# Fitting a helical minibinder to a clam C-type lectin

The target is C-type lectin domain family 10 member A-like, from the venus clams (Veneridae). The sequence used may represent just one domain.

Target sequence: MLVYSRAMWKIYFIFCILWLHTDQIESCQDGWVSHDTRCYHFSHDEESLPVAALVCQNMGGELAEIETAEENVFLINKVKILQNYFWIGLTDIQEEGIWRWYSSKRLLTTTGFSSWAPGRPDNIGGKENCCQIRSDGLWGDDQCHVFKFYICEKPLGNTEIIG

Its site combines a short helical stretch with neighbouring loops and strands, and the binder, a 71-residue miniprotein, meets it with two helices.

Starting binder: MDSSSDKRESLERKFRKSLLRLVVFENFYEKHGGDDPELREEFEESYEDLFEEFRRAYEEYIRFVREEEEQ

In silico complex, binder last:
């Protein structure tokens, strides 16, 4: 009995430490999906890109920035299941034809990955200055004030407990 | 639970949302938009569309409130 009692206390202590460490570092909040080192939120409502950006910021994140093909595959797999059109954080509103990530301000040519649908961006009349992921998983441009679903992202975990 | 109170709240949320969209769009363009004439034209067209949505939502709300007060 006493031997089991001491061992159980150590086991409980270890589980408490692991639970605190795991919960603080590896879990995304409810309604967000974990992938790699980031959390993603696929919205259930539609907004203009500027309002969507504000909503993502109020949730502690930003509109999604897609830097790698691997990240893109993860996102488009979800988009194809949902069958909606989603804003991401890519615009050419500062200079027509020069696409830039909204949050990081990095040029698309610098980050180096894109997945435009054939013939996109098409720069029709300079009116389509915001980037969406289409229901087919390819990127398209559209007018920034149009209401679409949106994808937010933020880093996984903010605090680490050192043992 | 009053259906009139629910209607007023619904109309108020609609007009406030349309106002938010208008203001946020204007600030977005002011902060991030370039000086190109084509970008300015796009802003003006988009702003007009958002303003009309706000105007209609606001007028609907005000009409409902005035009719309610006449009772």
């Amino acid at each position: 009995m006493l031997v089991y009692s001491r061992a159980m206390w150590k086991i409980y202590f270890i589980f408490c430490i692991l639970w605190l460490h795991t919960d603080q570092i590896e879990s995304c909040q409810d309604g967000w999906v974990s992938h790699d080192t980031r959390c993603y939120h696929f919205s259930h409502d539609e907004e203009s890109l500027p309002v969507a950006a504000l909503v993502c910021q109020n949730m502690g994140g930003e509109l999604a920035e897609i830097e790698t093909a691997e990240e893109n595959v993860f996102l488009i797999n979800k988009v194809k299941i949902l069958q909606n059109y989603f804003w991401i954080g890519l615009t050419d509103i500062q200079e027509e034809g020069i696409w830039r990530w909204y949050s990081s301000k990095r040029l698309l040519t610098t980050t180096g990955f894109s997945s435009w649908a054939p013939g996109r961006p098409d720069n029709i009349g300079g009116k389509e200055n915001c980037c969406q992921i289409r229901s087919d998983g390819l990127w398209g441009d559209d007018q920034c004030h149009v209401f679409k679903f949106y994808i937010c992202e933020k880093p996984l975990g903010n605090t680490e407990i050192i043992g | 639970m009053d259906s009139s109170s629910d209607k007023r709240e619904s109309l108020e949320r609609k007009f406030r949302k349309s106002l938010l969209r208008l203001v946020v769009f204007e600030n977005f363009y002011e902060k991030h938009g370039g000086d190109d004439p084509e970008l300015r034209e796009e802003f003006e067209e988009s702003y007009e569309d958002l303003f009309e949505e706000f105007r209609r939502a606001y007028e609907e709300y005000i009409r409902f409130v005035r009719e309610e007060e006449e009772q």

Every structure and outcome here is computed rather than measured, so each effect on binding is a prediction.

On the target, Leu49, Pro50, Val51, Ile93 and Tyr102 form a largely nonpolar patch, with Glu47, Lys127, His145 and Phe147 around it. The binder's helix 1 lays Val24 and Phe28 on the patch and pairs Lys17 and Arg21 with Glu47, while helix 2 reaches Lys127, His145 and Phe147. Each mutant is made from the running best and compared with it, beginning with the starting binder.

## Helix 1 and the connecting loop

How would you describe the impact on binding of His32Tyr, at the end of the binder's helix 1?

Result: Negligible, most likely. His32 rests on the target's Tyr102, whereas tyrosine lies against Ile93 and Gln94. The binder's Phe28 trades the target's Leu49 for Cys144, and its Gly34 loses a backbone hydrogen bond to Ile93. The changes appear to balance, and the mutation is not kept.

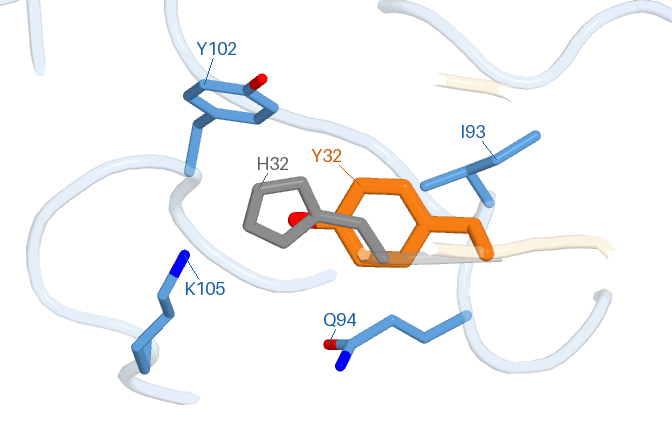
His32Tyr, with the old side chain in gray, the new one in orange, and the target's Ile93, Gln94, Tyr102 and Lys105 in blue. In every panel, a dashed line is a polar contact in that particular model; the discussion ignores those that don't recur across predictions.

In what direction, if any, would His32Leu move binding to the target?

Result: Downward, by prediction. The mutant cannot be placed reliably on the target, so histidine stays. Leucine is nonpolar but branched, and may be a poor substitute for a flat ring beside the target's Tyr102.

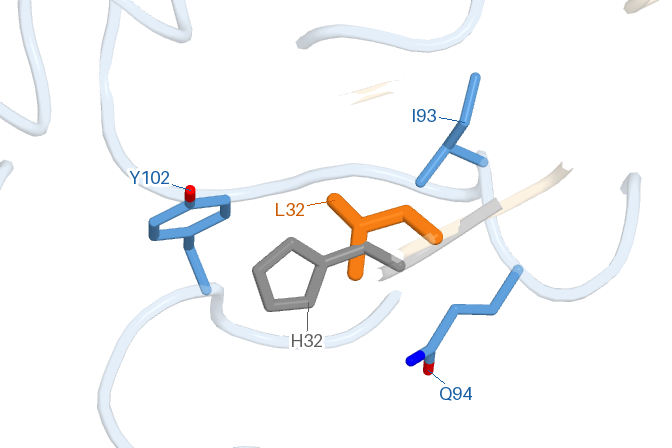
His32Leu near the target's Ile93, Gln94 and Tyr102.

Does Gly34Lys, in the binder's connecting loop, help or hurt?

Result: It is predicted to hurt, and is dropped. Gly34 forms a backbone hydrogen bond with the target's Ile93; with lysine, the binding geometry becomes uncertain. Glycine permits turns that other residues find costly, which may matter in this version of the loop.

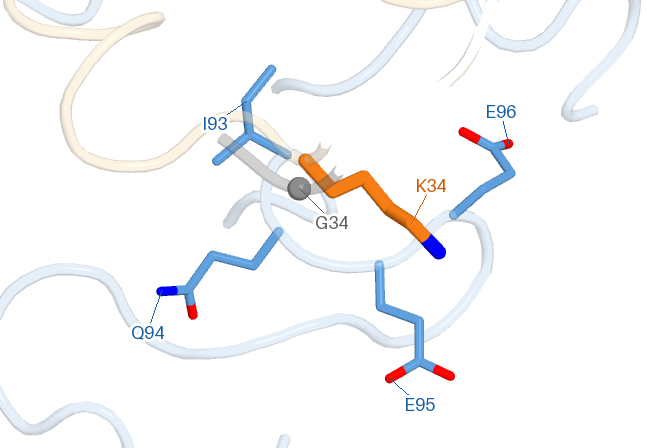
Gly34Lys beside the target's Ile93, Gln94, Glu95 and Glu96.

What is the combined impact of Arg21Leu and Phe25Trp in helix 1, Glu38Phe in the loop and Leu50Tyr in helix 2?

Result: Negative, most likely, and no dependable complex emerges. Leucine cannot reproduce Arg21's salt bridge to the target's Glu47. The binder's Phe25 and Leu50, both against the target's His145, grow bulkier, and the peripheral Glu38 becomes aromatic. Lost charge or crowding could be responsible, but no single mutation can be blamed. All are discarded.

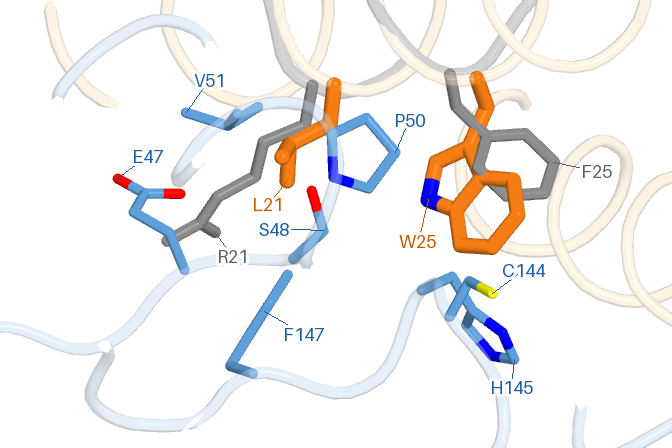
Arg21Leu and Phe25Trp overlaid on the earlier design's pose, near the target's Glu47, Pro50, Val51, His145 and Phe147.

Which way, if any, would His32Ser move binding?

Result: Downward, the prediction says, with the binder's placement left in doubt. Serine is probably too small to cover the target's Tyr102 as histidine does. Taken with tyrosine and leucine, this suggests that position 32 prefers a ring. The starting binder remains the running best.

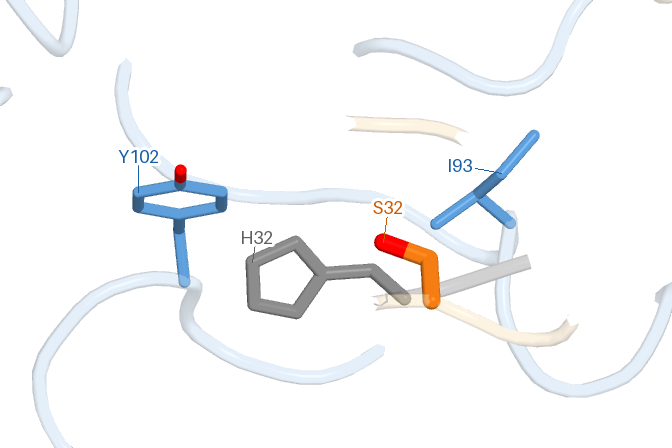
His32Ser overlaid on the earlier design's pose, with the target's Ile93 and Tyr102.

## The Lys127 edge

Does Glu42Asp, in the binder's helix 2, help or hurt?

Result: It is expected to help, and becomes the running best. Aspartate keeps glutamate's contact with the target's Lys127 and adds a hydrogen bond to Gln143. The binder's Phe28 also reaches the target's Cys144, and its Glu38 settles against Gly125. The same charge on a shorter side chain may fit this edge more closely.

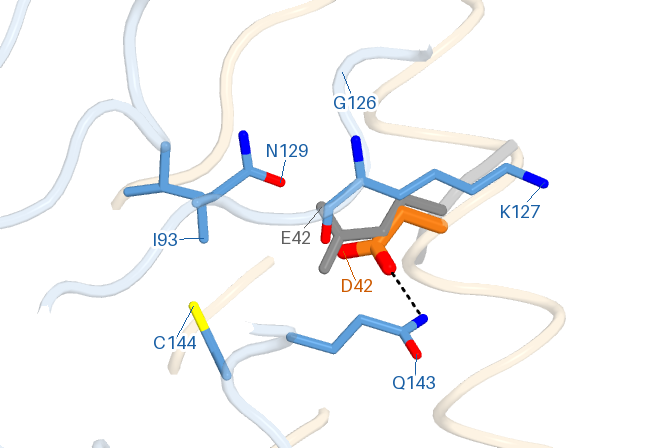
Glu42Asp among the target's Lys127, Asn129 and Gln143.

How would you describe the impact of Glu38Ala, in the binder's loop?

Result: Negligible, most likely. Glutamate lies against the target's Gly125, while alanine only grazes Gly125 and Gly126. The binder's Asp42 switches its hydrogen bond from Gln143 to Asn129. Glu38 seems to contribute little, and the running best is unchanged.

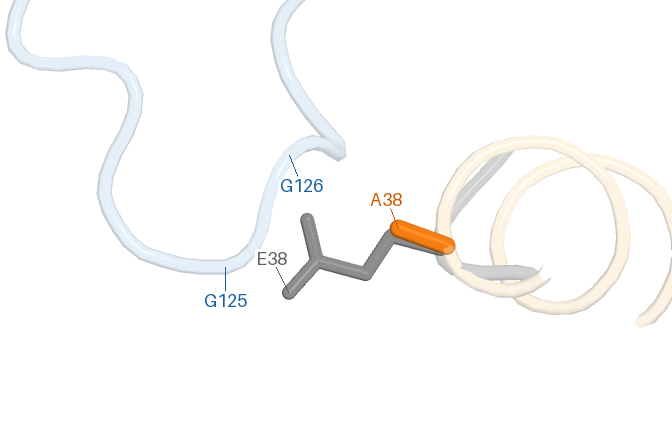
Glu38Ala beside the target's Gly125 and Gly126.

In what direction would Lys17Trp in helix 1, Glu38Tyr in the loop, and Glu41Ala and Asp42Val in helix 2 together move binding?

Result: Sharply downward, as modelled, leaving no credible docked arrangement. Four charged residues go at once: Lys17 pairs with the target's Glu47, Glu38 touches Gly125, Glu41 pairs with Lys127, and Asp42 contacts Lys127 and Gln143. Stripping partners from both charged edges plausibly explains the drop, though the individual shares are unknown. The set is dropped.

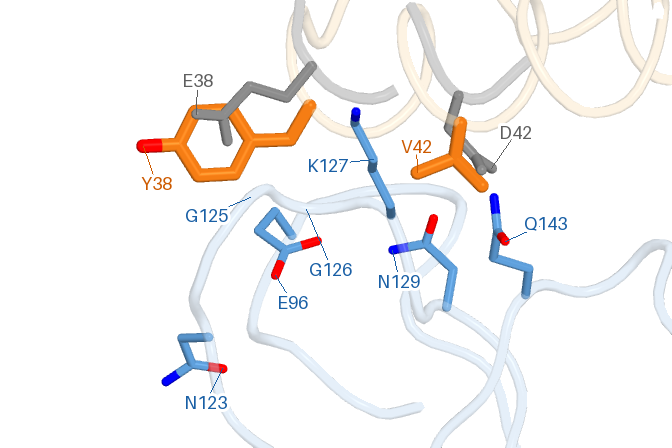
Asp42Val and Glu38Tyr overlaid on the earlier design's pose, near the target's Gly125, Gly126, Lys127 and Gln143.

## The nonpolar patch and the acidic edge

Does Phe28Trp, in the binder's helix 1, help or hurt?

Result: Neither, by prediction. Tryptophan covers the same target residues, Leu49, Pro50, Ile93, Tyr102 and Cys144, and adds a hydrogen bond to Tyr102. However, the binder's Glu38 leaves Gly125 and its Asp42 leaves Gln143. The patch seems to accept either ring, and phenylalanine stays.

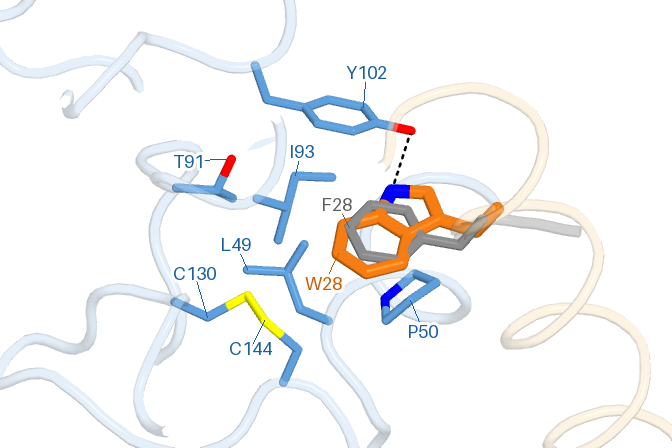
Phe28Trp against the target's Leu49, Pro50, Ile93, Tyr102 and Cys144.

What is the impact of Lys17Arg in helix 1, Glu38Ala in the loop and Glu53Asp in helix 2?

Result: Positive, most likely, and all three are carried forward. Lysine pairs only with the target's Glu47, but arginine's broad charged group bridges both Asp45 and Glu47. Ala38 has no lasting contact, and Asp53 withdraws almost entirely from the target's Phe147. Since Glu38Ala alone changes little, arginine is an appealing explanation, but it is never tested separately.

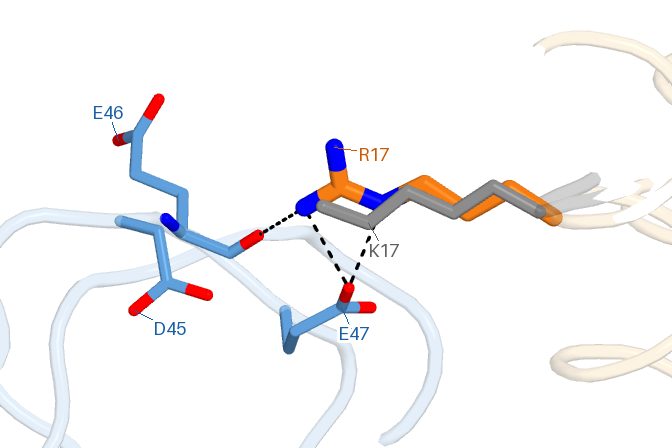
Lys17Arg facing the target's Asp45, Glu46 and Glu47.

## Along helix 2

In what direction, if any, would the binder's Ser46Asn move binding?

Result: Downward, in the model, so serine stays. Both residues touch the target's His145 and hydrogen-bond to it. The losses come elsewhere: the binder's Phe28 leaves Leu49 and Tyr102, and its Tyr29 leaves Ile93. The longer side chain may nudge the binder off the patch.

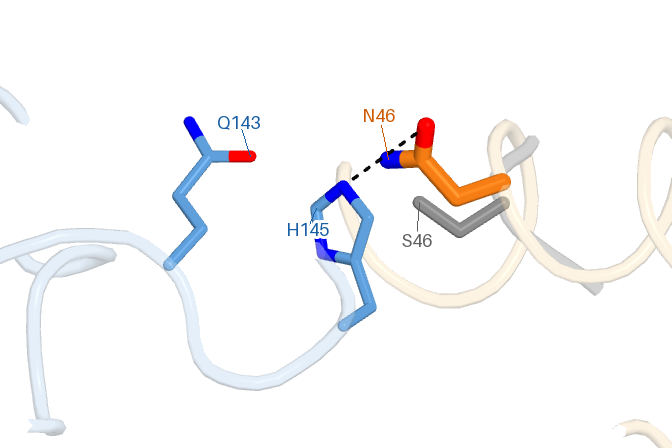
Ser46Asn near the target's Gln143 and His145, with the old binder overlaid on the new pose.

Does Asp42Glu, which restores the binder's original residue, help or hurt?

Result: It is predicted to hurt, so aspartate is retained. Both touch the target's Lys127, and glutamate even avoids aspartate's close approach to the like-charged Glu96. These contacts do not explain the decline, but the shorter acid is now favored in two backgrounds.

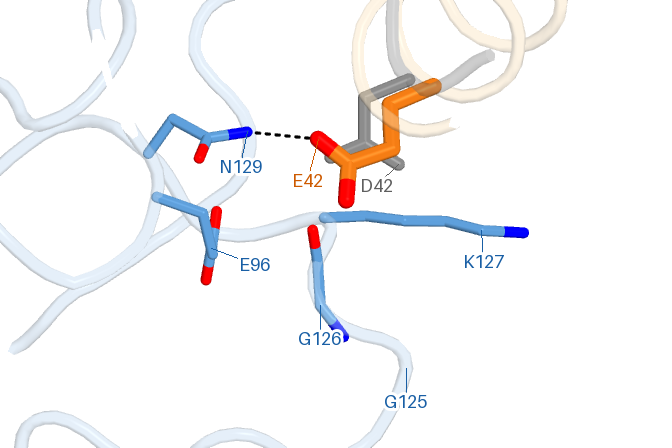
Asp42Glu near the target's Glu96, Lys127 and Asn129.

How would you describe the impact of Phe43Trp, in the binder's helix 2?

Result: Positive, most likely, making this the running best. Phenylalanine has no persistent contact with the target, whereas tryptophan reaches Pro50, Ile93 and Cys144. The larger ring appears to fill unused space over the patch, outweighing the departure of the binder's Tyr29 and Leu39 from Ile93, and of its Glu45 from Lys127.

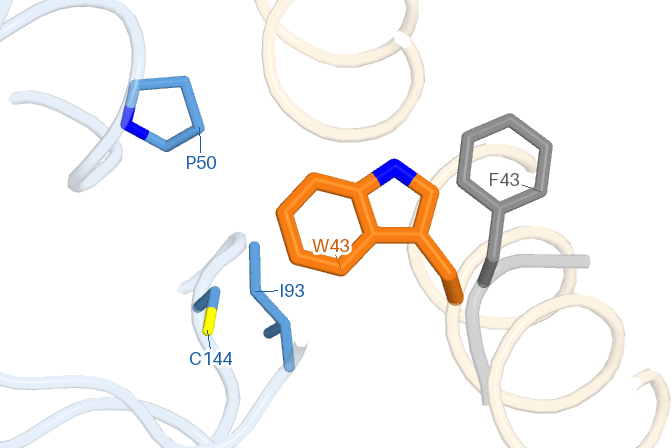
Phe43Trp with the target's Pro50, Ile93 and Cys144.

## Across the two helices

Which way would Val24Ile and Phe25Trp in helix 1, with Leu39Val and Ser46Thr in helix 2, move binding?

Result: Steeply downward, by prediction, and none is kept. Three positions retain their target partners: Pro50, Val51 and Leu54 for Ile24; Pro50, Cys144 and His145 for Trp25; and His145 for Thr46. Position 39 moves from the target's Glu95 and Glu96 to Ile93. Meanwhile, the binder's Trp43 loses Pro50 and Ile93, and its Gly34 loses the backbone hydrogen bond. Added bulk may displace Trp43, though no one mutation is singled out.

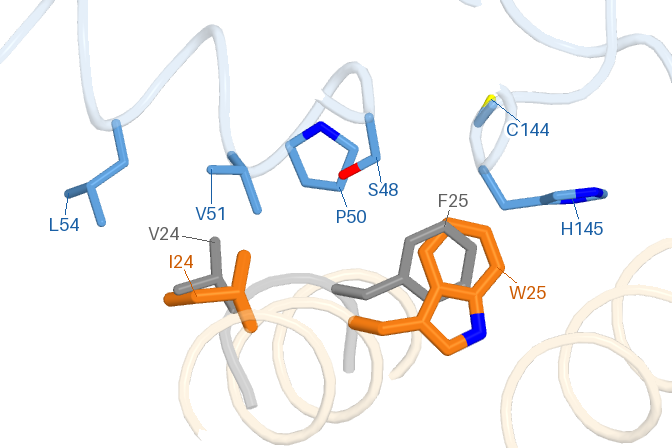
Phe25Trp and Val24Ile against the target's Pro50, Val51, Leu54, Cys144 and His145.

Do Phe28Trp and His32Tyr in helix 1, Gly34Lys in the loop and Ser46Val in helix 2 together help or hurt?

Result: They are predicted to help, and all four enter the running best. The binder shifts on the target. Trp28 keeps phenylalanine's partners and adds Cys130 and Cys144. Tyr32 holds Ile93 and exchanges Tyr102 and Lys105 for Gln94. Lys34 gives up the backbone hydrogen bond, and Val46 touches His145 without serine's hydrogen bond. The binder's Asp42 gains a salt bridge to Lys127, which Leu39 now touches too, while Arg21 and Phe25 shed some packing.

Tried singly in earlier backgrounds, the first two mutations are neutral and Gly34Lys is unfavorable. The shifted pose may change what each position needs, and Ser46Val, never tried alone, cannot be given the credit.

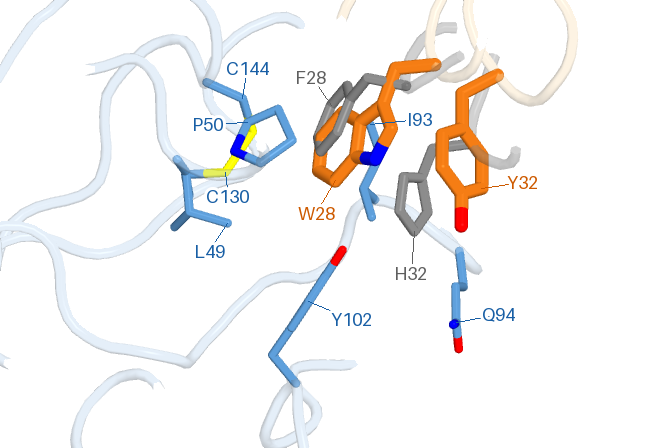
Phe28Trp and His32Tyr near the target's Ile93, Gln94, Tyr102, Cys130 and Cys144, with the old binder overlaid on the new pose.

What is the impact of Tyr61Phe, farther along the binder's helix 2?

Result: Negligible, most likely. Neither ring makes sustained contact with the target, so removing the hydroxyl has little to disturb. The binder's Ala38 picks up the target's Gly126 without evident benefit, and tyrosine stays.

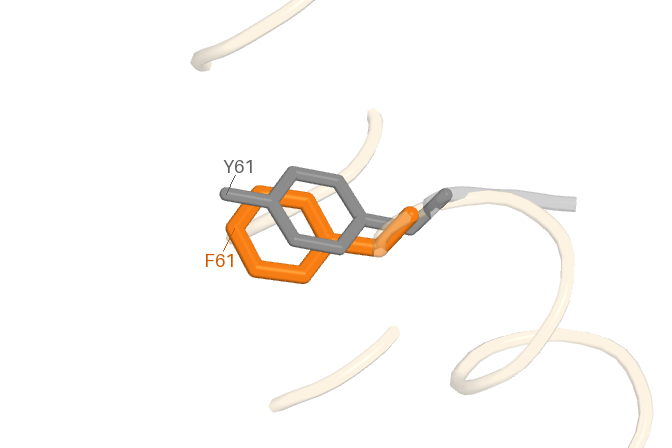
Tyr61Phe, with no target residue close enough to be drawn.

## What this target wants

The best design overall carries Lys17Arg, Phe28Trp, His32Tyr, Gly34Lys, Glu38Ala, Glu42Asp, Phe43Trp, Ser46Val and Glu53Asp. It is predicted to bind far better than the starting binder, with a confidently modelled interface.

Final binder: MDSSSDKRESLERKFRRSLLRLVVFENWYEKYGKDDPALREDWEEVYEDLFEDFRRAYEEYIRFVREEEEQ

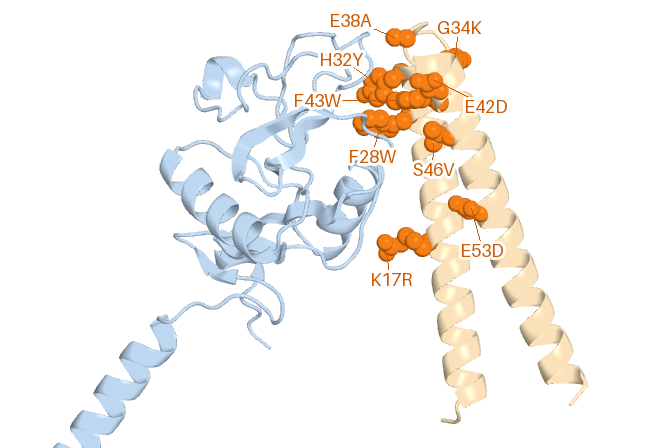
The whole final complex, with the target in pale blue, the binder in pale orange, and side chains that differ from the start as orange spheres.

The predictions favor a nonpolar centre between charged edges. At the centre, the binder's Trp28 spans the target's Leu49, Pro50, Ile93, Tyr102, Cys130 and Cys144. Beside it, Val24 covers Pro50, Val51 and Leu54, and both a large aromatic at position 43 and a ring at position 32 meet Ile93. The binder's Phe25 and a compact residue at position 46 rest on the target's His145.

At the edges, the predictions favor positive side chains at binder positions 17 and 21, facing the target's Asp45 and Glu47, and a short acid at position 42, facing Lys127. They weigh against leucine or serine at 32, asparagine at 46, glutamate at 42, combinations that replace the salt-bridging residues with nonpolar ones, and the sets containing Phe25Trp. Lysine at 34 is unfavorable alone and is accommodated only alongside other mutations, in the shifted pose.